Side-chain changes in a minibinder against an ArsR family regulator

The binder covers a mostly helical surface of its target, an ArsR family transcriptional regulator, where leucines and a proline lie among polar and charged side chains. It is an 86-residue minibinder that meets this surface with its first two helices.

Target sequence: MGQDSRDRITLLPSEAGGVEMVAKFFRALGDPTRLRLLEFLLHGEHTVGECVSHVGLAQGRVSTHLACLADCGYVTARRDGRRTFYTVTDPRVADLILQARSLAADNAAALAACIRITPSSEESTR

Starting binder: NLFDRYSKEKIIQMMEIMYDIVVAASSQKLKDLAIEFHRALLVAQQNPTEENLEEAEKVFKKIKKEFEKNKEELRKLYEEFQEVLQ

This is the structural model for those sequences.
């Protein structure tokens, strides 16, 4: 009885590094601006100023998005004097993004028609 | 090696074209090679060991062959790639 009940419960490994942490990791990409920045950084190192020019937003907003990507492990920052450079350094991140673009392109019509996935802006109002 | 023959700007352009291939191409084989080449370029760019440079060259030869097979579908991208290779 007691051993059988304990065998059915796998609490600690799931909670410590399981699906909720992976879901948070992917939620960082649920913002189109962050995804656009990440795609820009796939191909080389860029300054914050170059990222600002690329997405056309205020520097403070871009800096916040870049910090979020760095905190989640998508990009790394390198400081050189007064300038900060960002880039994708882990090849697994690049693989992930290219595979996601390939799959999304294969399913573009279905994704466009889907009403079950809410826009990220609706979630941010909560 | 690739990084001796092509400027940093051209290497970046190759990576951008590989990204466009994965969006536009119908051939899964071509998409898989484009992802492989993008990875090989990124790795060699960050850590230009002899092994990583050789891997990038190996995949470069494969992607050139496969892209050629798909050039009619991807004519504009193929022309852009040929411009970079000049």
């Amino acid at each position: 009885m007691g051993q059988d009940s304990r065998d059915r419960i796998t609490l600690l490994p799931s909670e410590a590094g399981g699906v909720e942490m992976v879901a948070k990791f992917f939620r960082a990409l649920g913002d189109p601006t962050r995804l656009r920045l990440l795609e820009f950084l796939l191909h080389g190192e860029h300054t914050v100023g170059e990222c600002v020019s690329h997405v056309g937003l205020a520097q403070g907003r871009v800096s916040t998005h870049l910090a979020c990507l760095a905190d989640c492990g998508y990009v790394t920052a390198r400081r050189d004097g007064r300038r900060t450079f960002y880039t994708v350094t882990d090849p697994r991140v690049a693989d992930l993004i290219l595979q996601a673009r390939s799959l999304a392109a294969d399913n573009a019509a279905a994704l466009a028609a889907c009403i079950r996935i809410t826009p990220s802006s609706e979630e941010s109002t909560r | 090696n690739l990084f001796d023959r092509y400027s940093k700007e051209k290497i970046i352009q190759m990576m951008e074209i590989m990204y466009d291939i994965v969006v536009a191409a119908s051939s899964q084989k071509l998409k898989d090679l484009a992802i492989e080449f993008h990875r090989a370029l990124l790795v060699a760019q960050q850590n230009p060991t002899e092994e990583n440079l050789e891997e990038a060259e190996k995949v470069f030869k494969k992607i050139k062959k496969e892209f050629e097979k798909n050039k009619e579908e991807l004519r504009k991208l193929y022309e852009e790639f040929q411009e970079v290779l000049q």

All structures here, and all verdicts on stronger, weaker or unchanged binding, come from computation rather than measurement. Each variant is built on and compared with the incumbent, the best design so far.

1. What happens with R39V, in the binder's second helix? Result: Predicted binding is about the same, so the starting design stays. Arginine lies against target P91 and forms a salt bridge with target D95, whereas valine only touches D95. Binder V22 gains contacts with target R101 and S102, which may offset the loss.

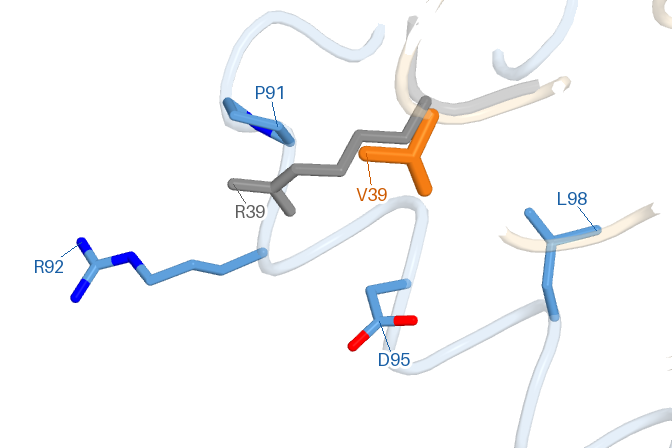
R39V near target P91, R92, D95 and L98, with the old side chain gray, the new one orange and target residues blue. Dashes in these pictures mark polar contacts in a single prediction; only those that persist from model to model count as bonds in the text.

2. How does H38Y, also in the second helix, fare? Result: The variant ranks far better and becomes the incumbent. Tyrosine keeps histidine's contacts with target L42, H43 and L98, including the hydrogen bond to H43. It also reaches target A94 and hydrogen-bonds to the backbone of target L42. The larger ring probably fills this mostly nonpolar patch better, outweighing contacts lost elsewhere.

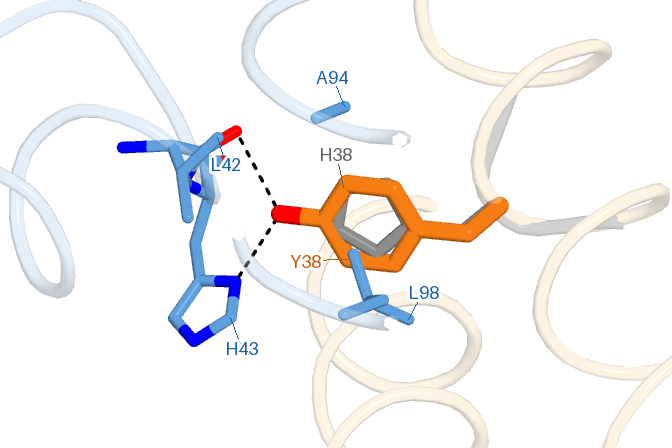
H38Y beside target L42, H43, A94 and L98.

3. What does R39N do to this incumbent? Result: The modelled interaction gets much weaker, and no reliable pose emerges. Short, neutral asparagine cannot reproduce the salt bridge to target D95. That may matter in this design, although the starting binder tolerates losing the bridge.

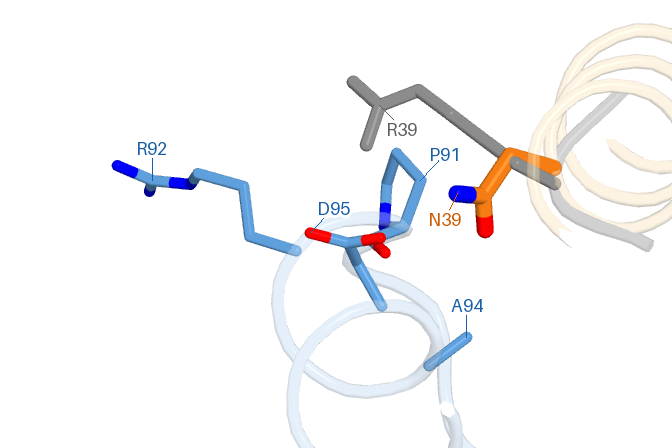
R39N with target P91, R92, A94 and D95.

4. What follows from pairing E16S and V23Y in the first helix? Result: The pair is predicted to impair binding severely. In the incumbent, binder E16 rests against target H43, and binder V23 against target R101 and A105. The variant's placement is uncertain, and neither the shorter serine nor the bulkier tyrosine can be blamed alone.

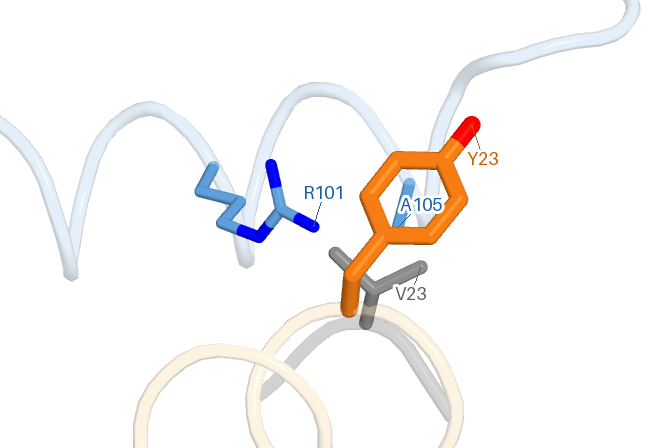
V23Y beside target R101 and A105.

5. How does K31M, in the second helix, compare? Result: It ranks far worse. Lysine hydrogen-bonds to target S102 and forms a salt bridge with target D106. Methionine has similar length but no charged amino group, a plausible cause, though there is no dependable pose to inspect.

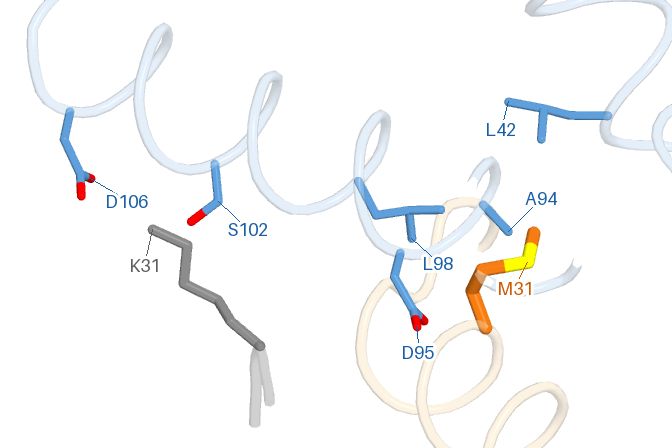
K31M laid onto the incumbent's pose, with target residues including L98, S102 and D106.

6. What if M18Y in the first helix accompanies K31T? Result: Predicted binding is much weaker. Binder M18 only grazes target L98, while threonine lacks the reach and charge with which binder K31 engages target D106. Losing lysine could be enough, judging by K31M, but the pose is unresolved and the tyrosine's share is unknown.

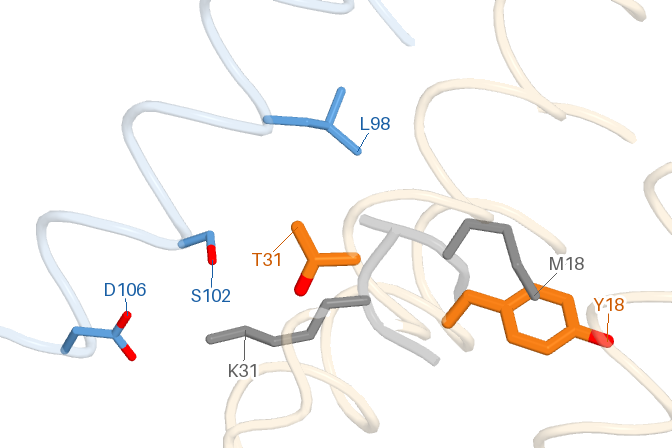
K31T and M18Y laid onto the incumbent's pose, near target L98, S102 and D106.

7. How do I35D and R39K act together in the second helix? Result: They are expected to reduce affinity greatly. Binder I35 sits against target L98 and Q99, where aspartate's charge may be costly to bury. Lysine keeps the positive charge that binder R39 offers target D95, but with different geometry. The complex cannot be modelled confidently, and the two effects remain entangled.

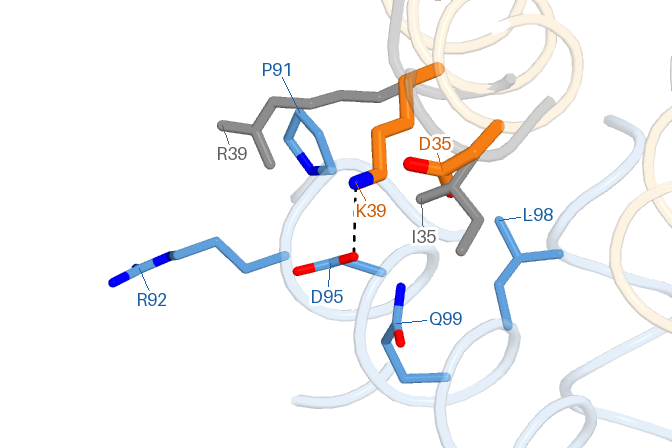
R39K and I35D with target P91, R92, D95, L98 and Q99.

8. What is the effect of an aromatic side chain through K31Y? Result: The variant ranks far worse and has no trustworthy pose. Tyrosine can donate a hydrogen bond but cannot replace the salt bridge to target D106. Every replacement tried for binder K31 removes its charge, suggesting that the charge matters.

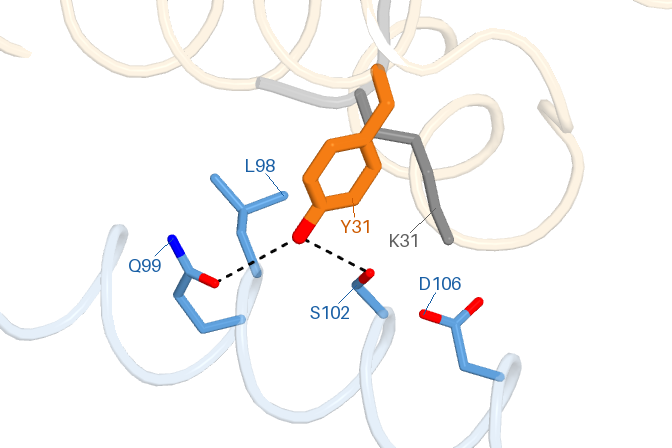
K31Y near target L98, Q99, S102 and D106.

9. Where does Q46Y, further along the second helix, leave the design? Result: The modelled interaction gets far weaker. Tyrosine still touches target T89, but trades glutamine's hydrogen bond to the backbone of target V88 for one to target T87. Binder Y19 also loses contact with target L42. A rigid ring may be poorly suited to reaching the backbone here.

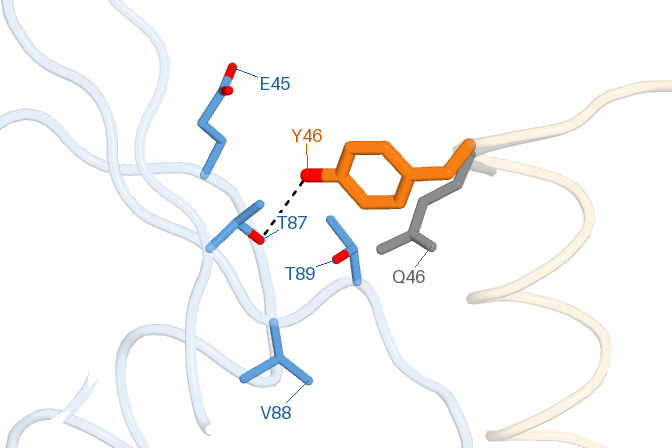
Q46Y with target E45, T87, V88 and T89.

10. What comes of combining Y19E in the first helix with Q46R? Result: The pair is predicted to improve binding, and both changes are carried forward. Arginine hydrogen-bonds to target T87 and the backbones of target L41, L42 and V88, and touches target G44. Its long, flexible side chain, rich in hydrogen-bond donors, plausibly suits these backbone carbonyls. Glutamate gives up tyrosine's broad contact with target E39, L42, H43, I97, L98 and R101 for a hydrogen bond to H43. Binder M15 and Q45 also engage target H43, while binder Y38 loses that residue and its hydrogen bond to target L42. Neither change can take the credit alone.

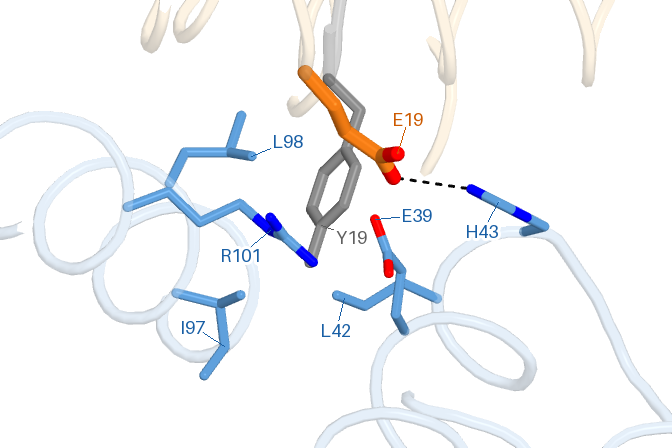
Y19E among target E39, L42, H43, I97, L98 and R101.

11. Does V43L, in the second helix, make a difference? Result: Predicted binding is weaker, and valine stays. Both side chains rest against target P91, so the contacts do not explain the drop.

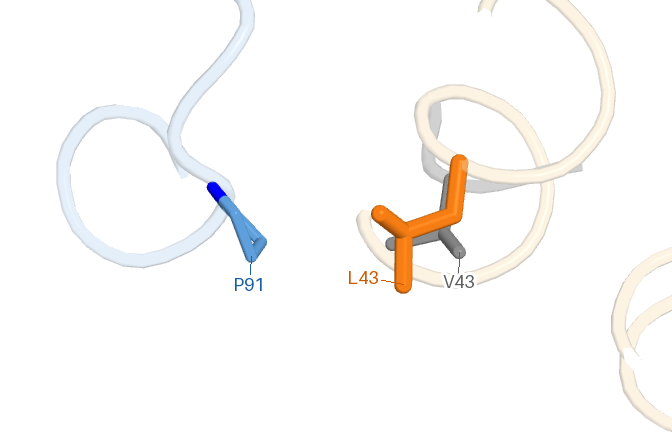
V43L beside target P91.

12. How does the binder respond to I35N? Result: The change is expected to reduce affinity sharply, and the bound arrangement becomes uncertain. Isoleucine offers a nonpolar surface to target L98 and Q99. Polar asparagine probably matches it poorly, consistent with the variant containing I35D.

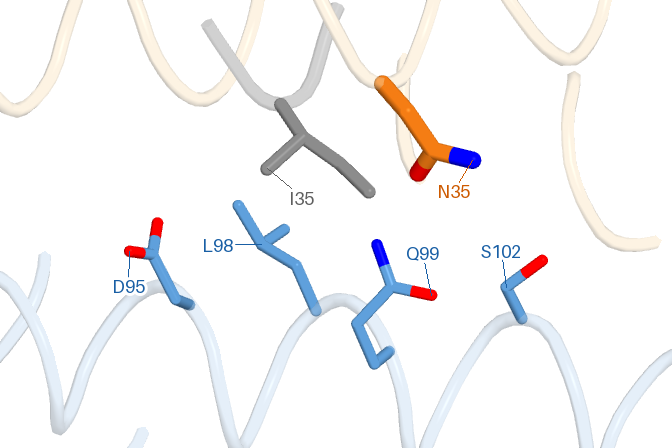
I35N near target D95, L98, Q99 and S102.

13. What does V22F do in the first helix? Result: It ranks far worse. Phenylalanine keeps contact with target L98 and spreads over target Q99 and S102, but the backbone hydrogen bond to S102 disappears. Binder K31 loses its bonds to target S102 and D106, and binder V23 leaves target A105. The ring may crowd out these neighbours, at a cost that a new salt bridge from binder E19 to target R101 does not repay.

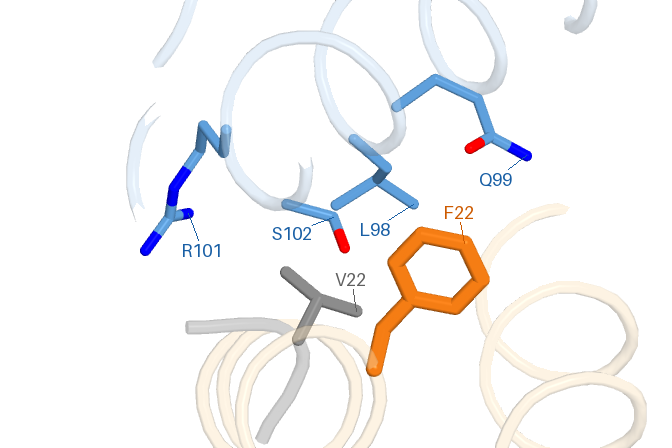
V22F with target L98, Q99, R101 and S102.

14. How does I12V, in the first helix, turn out? Result: Predicted binding is stronger, making this variant the incumbent. Valine is one carbon smaller and touches target H43 just as isoleucine does. The contacts offer no explanation for the gain.

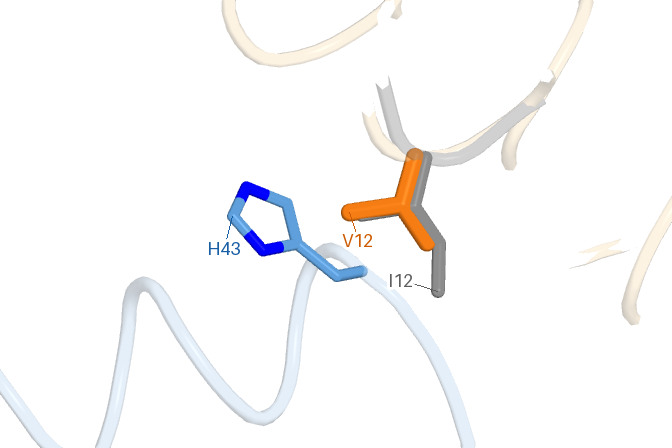
I12V beside target H43.

15. What happens with L42F in the binder's second helix? Result: The ranking is essentially unchanged, so leucine is retained. Leucine touches target L42, V88 and P91, and phenylalanine adds target T89, D90 and A94. The wider contact may be offset elsewhere: binder E19 approaches the like-charged target E39, binder V22 loses its hydrogen bond to target S102, and binder R46 leaves target G44.

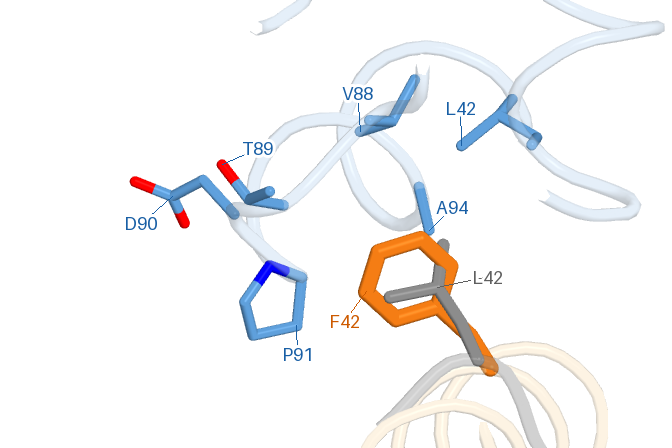
Binder L42F among target L42, V88, T89, D90, P91 and A94.

16. What does R39V do in the present incumbent? Result: It is predicted to impair binding greatly and is not kept. Valine loses the salt bridge and only brushes target P91, A94 and D95. Binder V22, which gains contacts when the starting design takes this change, now loses its hydrogen bond to target S102. The cost of removing arginine seems to depend on the rest of the interface.

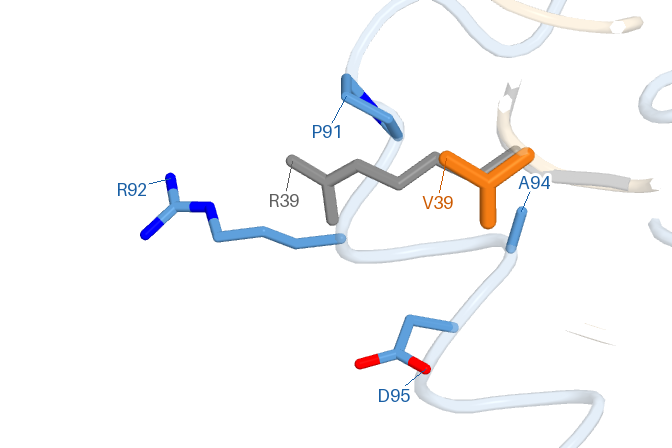
R39V near target P91, R92, A94 and D95.

The best design overall comes from variant 14 and carries I12V, Y19E, H38Y and Q46R. It ranks far better than the start, and its interface is predicted with confidence.

Final binder: NLFDRYSKEKIVQMMEIMEDIVVAASSQKLKDLAIEFYRALLVAQRNPTEENLEEAEKVFKKIKKEFEKNKEELRKLYEEFQEVLQ

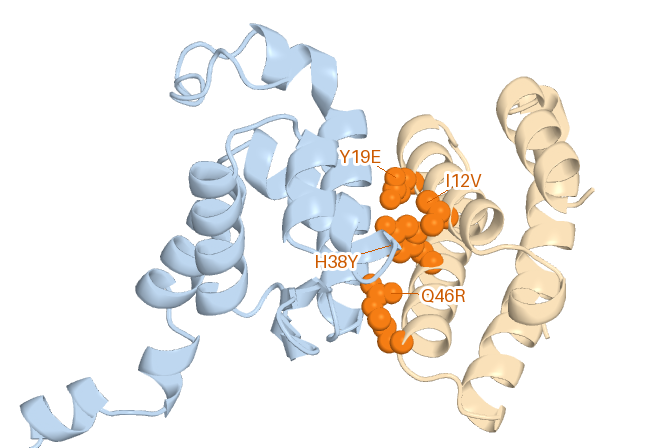
The final complex, with the target pale blue, the binder pale orange and the side chains from I12V, Y19E, H38Y and Q46R as orange spheres.

The predictions favor a nonpolar centre flanked by polar anchors. At the centre, binder Y38 covers target L42, A94 and L98, supported by hydrophobic I35 and compact V22 on the binder. Positive side chains suit the target's aspartates, with binder K31 facing D106 and binder R39 facing D95. Binder R46, favored together with E19, supplies hydrogen bonds to the target backbone, while valine is preferred to the larger side chains compared at binder positions 12 and 43.

The predictions argue against removing the charge at binder position 31, placing a polar residue at 35, or putting an aromatic ring at 22 or 46. Replacing binder R39 is tolerated only in the starting design, and the extra contacts from phenylalanine at binder position 42 bring no predicted gain.